Scientist: The target is Lipoprotein, or possibly one domain of it: MAEPLSDEVTITLQALLTGAHPVSGALRAQMPYTRVTGRCGCGCVTVDLTVERNQVPPAPAHGNPAADAWYVVPEDAGVMVFTKDGYLSLLEIYSASSEPITNWPEPRFVER

The starting minibinder is: SLERKRRLVDELVVEFSDNPEVRAEVREIMFRLLEKEGDYFSPADIRRMVRRRVTQVSIVVARRAAQ

Computed backbone of the complex, before any changes:
């Protein structure tokens, strides 16, 4: 079942996709048409995303992750947004720790 | 293939860092990421990610050493 983006997912995507880069702008424009379609079974906050592709164009050619950031508070973690065929497909949090990360880090602690 | 991408990571951590602790931590992070999400990464993506992770992990390792 597809769910709308939560406030935390929205805020995290906005922080990662900030700026004037054409890829970031195109991906932000997809957000109103994006739903959460899966969750990590490990209990972490990673979410699978699906865009209604008939509503909005794909982003220009780019590599993955389309944007990423590193946090050191409360623990070392990477937050990454991935695309497939130019459309948002995954917002992932990842760390070397064996503990699942159950909250998105605050955007002010993002290292570009 | 996954094995080829792992070999690339091994080469890149040596290229970007002389610190064995940084190399080992970046390698572990990248190997777990590739195992889970490897289909998302091209070789160019891997190079970019390893460079970024070396920078980030180097800061963390330096902070630990200063304590």
């Amino acid at each position: 079942m597809a769910e709308p983006l939560s406030d935390e997912v929205t805020i995290t995507l906005q922080a990662l996709l900030t700026g004037a880069h054409p890829v970031s702008g195109a991906l932000r424009a997809q957000m109103p048409y994006t739903r959460v379609t899966g969750r990590c079974g490990c209990g972490c906050v990673t979410v699978d995303l699906t865009v209604e592709r008939n509503q909005v164009p794909p982003a220009p050619a780019h590599g993955n992750p389309a944007a990423d950031a590193w946090y050191v508070v409360p623990e070392d973690a990477g937050v990454m947004v991935f695309t497939k065929d130019g459309y948002l497909s995954l917002l992932e949090i990842y760390s070397a720790s064996s503990e699942p990360i159950t909250n998105w880090p605050e955007p002010r602690f993002v290292e570009r | 293939s996954l094995e080829r991408k792992r070999r690339l990571v091994d080469e890149l951590v040596v290229e970007f860092s002389d610190n064995p602790e940084v190399r080992a931590e970046v390698r572990e992070i990248m190997f777990r990421l590739l195992e889970k999400e490897g289909d998302y990464f091209s070789p160019a993506d891997i190079r970019r990610m390893v460079r970024r992770r070396v920078t980030q992990v180097s800061i963390v390792v330096a902070r630990r050493a200063a304590q």

Colleague: All structures and binding outcomes here come from computation, and none is measured.

Scientist: The first trial puts F41W into the binder. What happens?

Colleague: The modelled interface deteriorates. The binder's loop residue Phe41 rests against the target's Phe82. Tryptophan may be too bulky there, but the variant has no reliable pose to check.

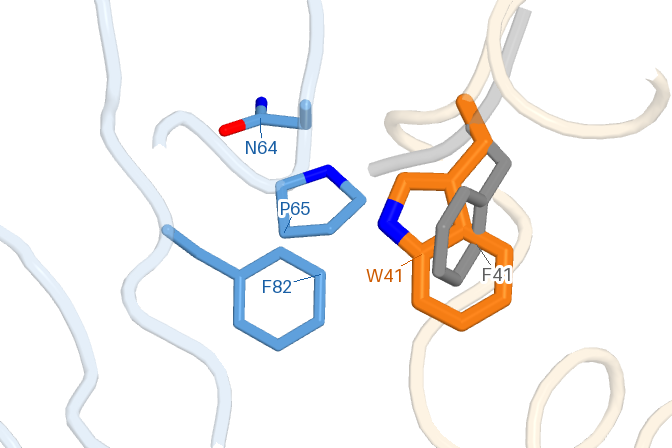
F41W overlaid on the earlier pose, with the old side chain gray, the new one orange, and target Asn64, Pro65 and Phe82 blue. Only one of the repeated predictions is pictured each time, with dashes for its possible hydrogen bonds; some don't hold up in repeat predictions, and the text doesn't count them.

Scientist: What about F41L/D45L/R48A/R64Q?

Colleague: It is a poorer predicted binder, with an uncertain pose. Besides replacing Phe41, it removes side chains that hydrogen-bond to the target's Asn64 backbone (Asp45 and Arg48) or pair with its Asp76 (Arg64). Any of these could matter.

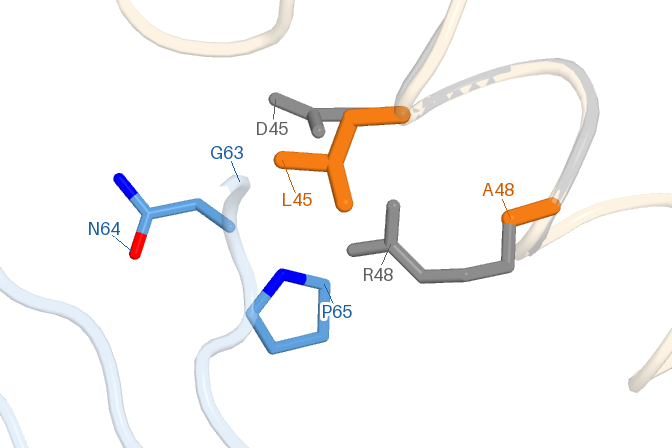
D45L and R48A overlaid on the earlier pose, beside target Gly63, Asn64 and Pro65.

Scientist: And Y40W?

Colleague: Predicted binding is about unchanged. The binder's Tyr40 lies against target Phe82 and Leu90 and hydrogen-bonds to Ser89. Tryptophan's placement is unclear, and we keep the starting design.

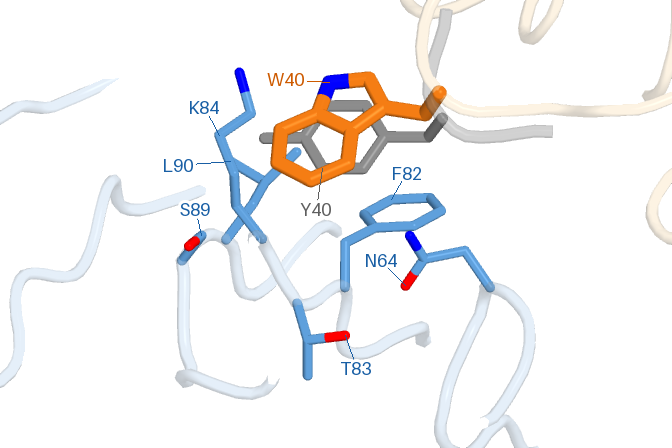
Y40W near target Phe82, Ser89 and Leu90.

Scientist: How does L33I/R53L/T55E/Q56H fare?

Colleague: The modelled interface improves greatly, making this the best design so far. In the binder's third helix, Gln56 touched only the target's Trp70. His56 also meets Asp76, Ala77 and Tyr94, and hydrogen-bonds to Tyr94 and the Glu75 backbone. Leu53 trades arginine's salt bridge with target Asp68 for packing on Met80 and Tyr94. Glu55 reaches the target's Trp70, while Ile33 loses its Met80. A ring that both packs and hydrogen-bonds plausibly helps, but no mutation is tested alone.

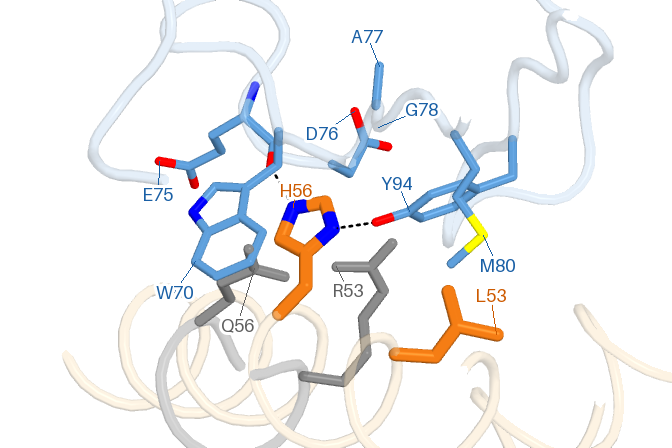
Q56H and R53L among target Trp70, Glu75, Met80 and Tyr94.

Scientist: Building on that, what does K36T/H56E do?

Colleague: It gives a much poorer predicted binder, with no dependable pose. Threonine cannot make Lys36's salt bridge to target Glu92, and glutamate replaces the histidine ring with negative charge near the target's acidic loop. Either could be costly.

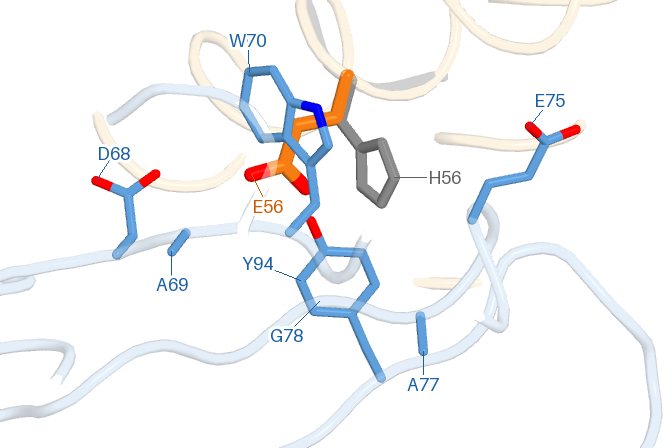
H56E overlaid on the earlier pose, near target Trp70, Glu75 and Tyr94.

Scientist: What about E37D, in the second helix?

Colleague: The modelled interface deteriorates sharply. The binder's Glu37 sits near the target's acidic Asp48 and Glu92, and aspartate remains near Glu92. Elsewhere, Leu53 loses target Met80 and His56 its bond to the Glu75 backbone. Shortening the side chain may disturb the fit, though the contacts don't fully explain so large a drop.

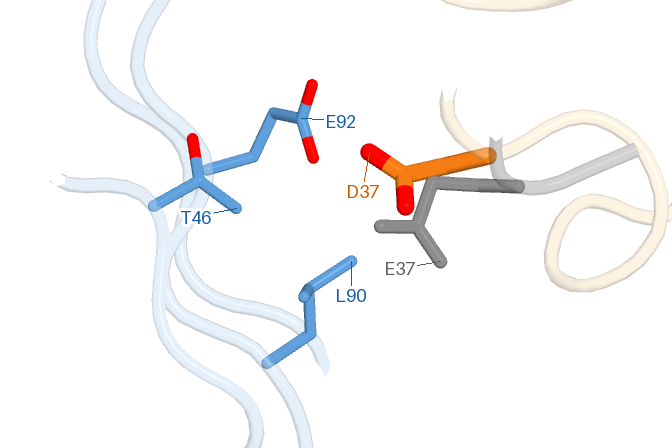
E37D beside target Thr46, Leu90 and Glu92.

Scientist: And F41L on its own?

Colleague: That is a far poorer predicted binder. Phe41 packs against target Phe82 and Leu90, whereas leucine touches Phe82 and Asn64. The pose shifts, and the binder's second helix loses contacts with target Ala96, Glu92 and Cys40. Since tryptophan also fared worse, phenylalanine's particular size and shape seem to suit this spot.

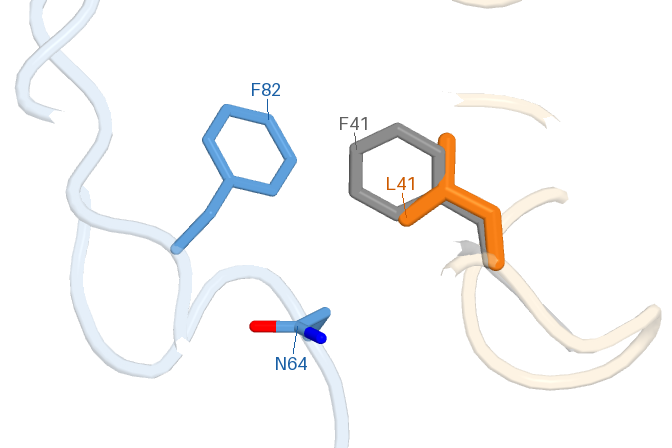
F41L near target Asn64 and Phe82, with the old binder overlaid on the new pose.

Scientist: What comes of E37I/R52L/L53F/R63V?

Colleague: The modelled interface deteriorates markedly. Ile37 gains hydrophobic contact with target Phe82 and Leu90, and Phe53 keeps leucine's partners. But replacing the binder's Arg52 and Arg63 removes salt bridges to target Asp68 and Glu75, which may outweigh the added packing.

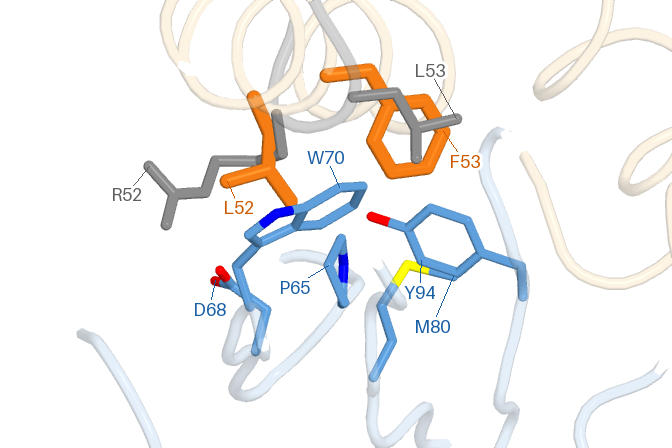
R52L and L53F near target Asp68, Trp70, Met80 and Tyr94.

Scientist: How about E25R?

Colleague: This is a better predicted binder and becomes the best design so far. In the second helix, Glu25 only grazed the target's Ala96. Arg25 lies along Ala96 and Ser97 and hydrogen-bonds to the backbone of Ser95 and Ser97. Arginine probably suits this stretch because it is long and can donate hydrogen bonds to backbone carbonyls, which glutamate cannot.

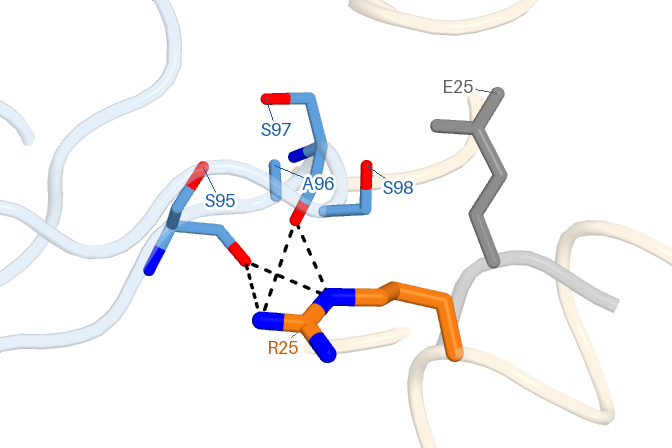
E25R beside target Ser95, Ala96, Ser97 and Ser98.

Scientist: With Arg25 in place, what about I33L/E37M?

Colleague: The modelled interface improves, and both mutations join the best design so far. Restoring Leu33 adds target Met80 to its contacts with Phe82 and Glu92. Met37 gives up glutamate's hydrogen bond to target Ser89 but packs across Phe82, Lys84, Ser89 and Leu90. A flexible, uncharged chain plausibly suits that largely hydrophobic patch, although the two mutations' contributions can't be separated.

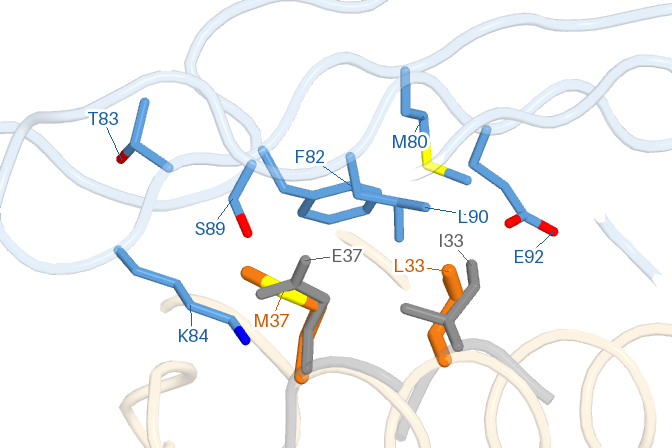
E37M and I33L against target Met80, Phe82, Lys84 and Leu90.

Scientist: And Y40P/R52K?

Colleague: It is a poorer predicted binder. Proline has no backbone NH, and Tyr40's backbone hydrogen bond to target Asn64 disappears. Lys52 keeps the salt bridge with target Asp68 but loses arginine's packing on Trp70. The binder's Lys36 also parts from target Glu92, so several causes are possible.

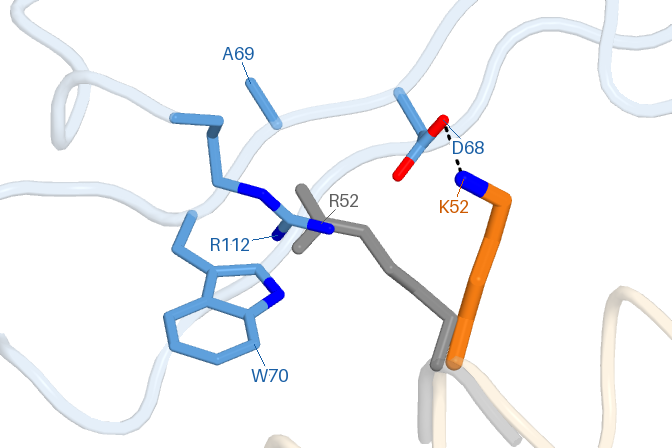
R52K near target Asp68, Trp70 and Arg112.

Scientist: What does K36S/H56E give?

Colleague: A large deterioration in the modelled interface. Ser36 loses the salt bridge to target Glu92 and scarcely reaches Leu90. Glu56 retains only the target's Trp70, without histidine's hydrogen bonds or wider packing. Again these positions change together, so their costs are entangled.

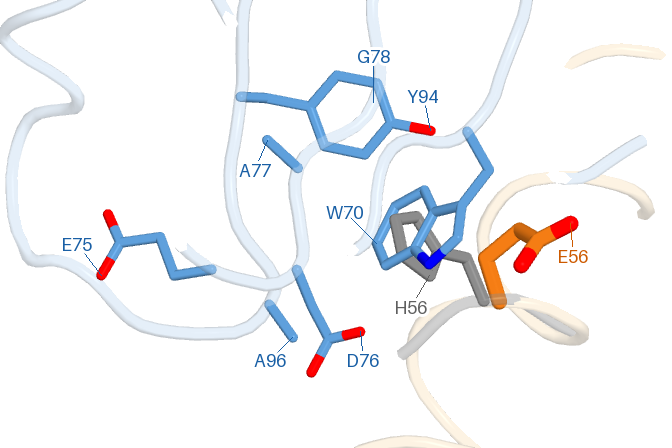
H56E among target Trp70, Glu75, Tyr94 and Ala96.

Scientist: What about Y40G/D45E/L53W/V60H?

Colleague: The result is a much poorer predicted binder. Trp53 spreads onto target Trp70, Gly78 and Met80, His60 hydrogen-bonds to Asp76, and Glu45 keeps aspartate's contacts. However, Gly40 loses tyrosine's hold on target Asn64 and Lys84, and Arg25 loses its hydrogen bonds to the target backbone. Bulkier side chains or a looser loop may unsettle the fit.

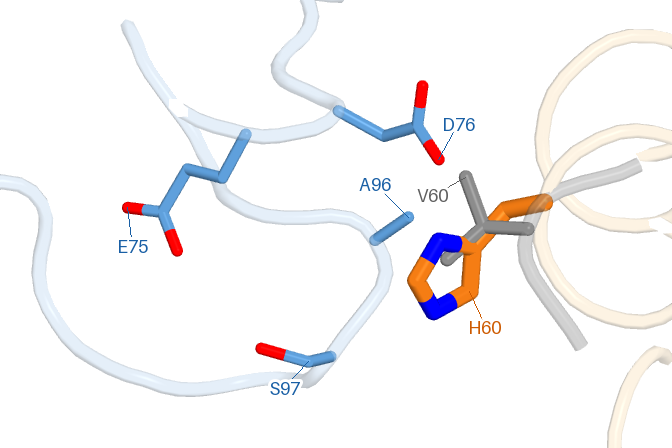
V60H near target Glu75, Asp76 and Ala96.

Scientist: And D45E/E55M?

Colleague: The modelled interface holds about steady. Like aspartate, Glu45 touches target Gly63 and Asn64 and bonds to the Asn64 backbone. Met55 rests on target Trp70 as glutamate did, suggesting that contact needs no charge. Neither mutation is kept.

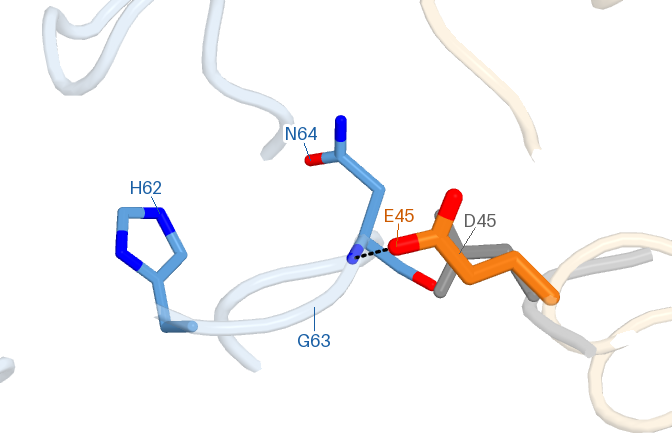
D45E beside target His62, Gly63 and Asn64.

Scientist: How does L53V compare?

Colleague: It is a comparable predicted binder. Valine touches the target's Tyr94 just as leucine does, so a smaller hydrophobic side chain seems sufficient. Leu53 stays.

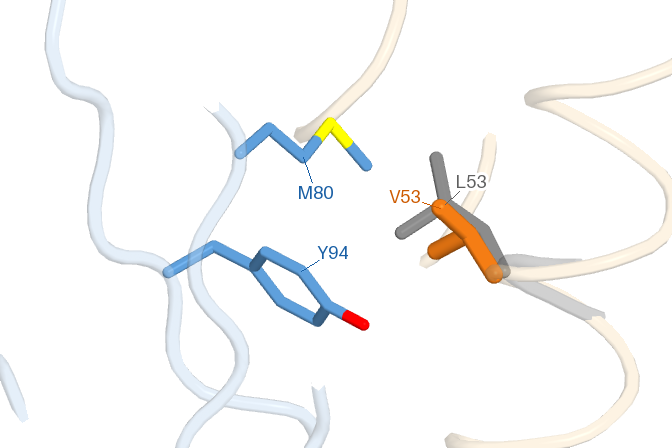
L53V near target Met80 and Tyr94.

Scientist: What happens with K36E/M37F/D45N/L53F?

Colleague: The modelled interface deteriorates substantially. Glu36 gives up the salt bridge to target Glu92 and brings negative charge near its Asp48. Asn45 loses the bond to the target's Asn64 backbone. Phe37 keeps methionine's partners, and Phe53 adds target Met80. Charge reversal is a likely culprit, but it isn't isolated.

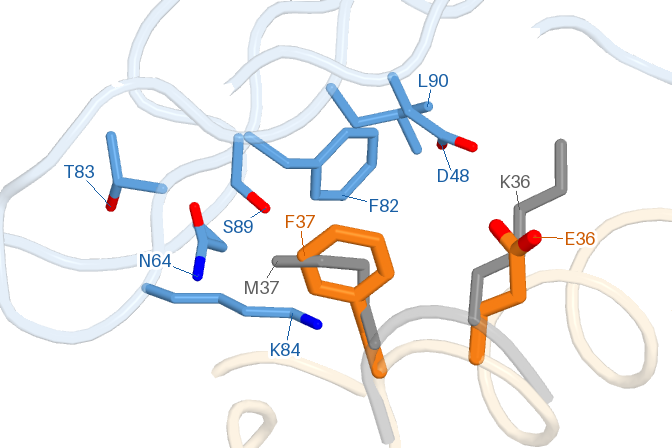
M37F and K36E near target Asp48, Phe82, Lys84 and Leu90.

Scientist: And I29L/H56L?

Colleague: That makes a far poorer predicted binder. Leu29 preserves isoleucine's contact with target Tyr94. Leu56 touches only the target's Trp70 and cannot make histidine's side-chain hydrogen bonds, which suggests that hydrophobic bulk alone is insufficient there.

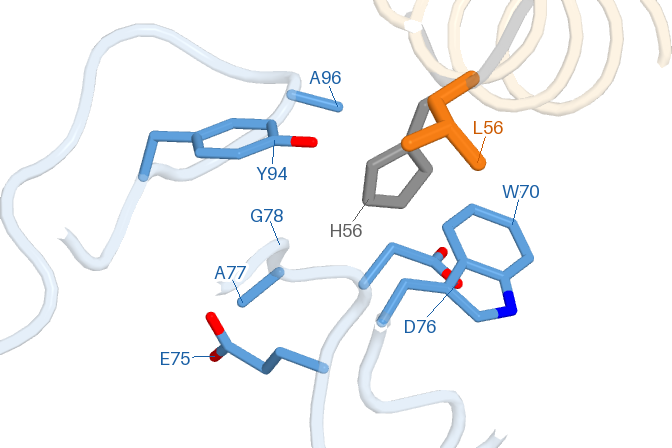
H56L among target Trp70, Glu75, Ala77 and Tyr94.

Scientist: Which design is best overall?

Colleague: The one carrying E25R/E37M/R53L/T55E/Q56H, with position 33 back to leucine. It is a far better predicted binder than the start, and its interface is modelled with confidence: SLERKRRLVDELVVEFSDNPEVRARVREIMFRLLEKMGDYFSPADIRRMVRRLVEHVSIVVARRAAQ

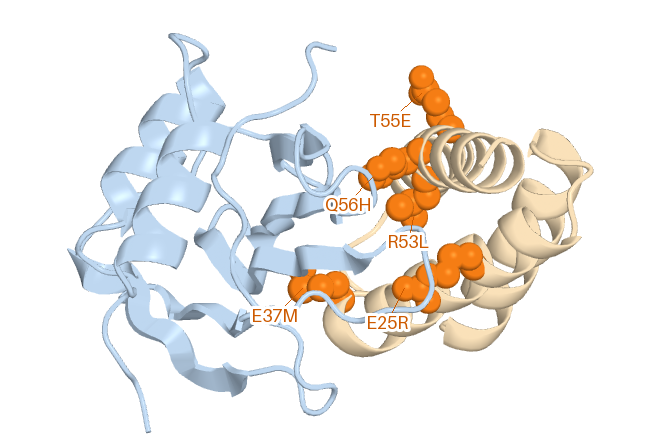
The final complex, with the target pale blue, the binder pale orange, and side chains that differ from the start as orange spheres.

Scientist: So what does this target want from a binder?

Colleague: The predictions favor hydrophobic cover for the target's strands: the binder's Leu33, Met37 and Phe41 around target Phe82, and Ile29 plus leucine or valine at 53 against target Tyr94. They favor histidine at 56, packing and hydrogen-bonding by the target's Trp70, Tyr94 and Glu75, and arginine at 25 to reach the backbone of its Ser95 and Ser97.

They also favor positive side chains facing the target's acids: Lys36 with Glu92, Arg52 with Asp68, and Arg64 with Glu75 and Asp76. The binder's Tyr40, Arg48 and an acidic residue at 45 hold the target's loop at Asn64.

The clearest things to avoid, from single mutations, are leucine or tryptophan at 41 and aspartate at 37. Evidence from combined mutations also argues against replacing Lys36, Arg52 or His56, putting proline or glycine at 40, or placing a large aromatic at 53.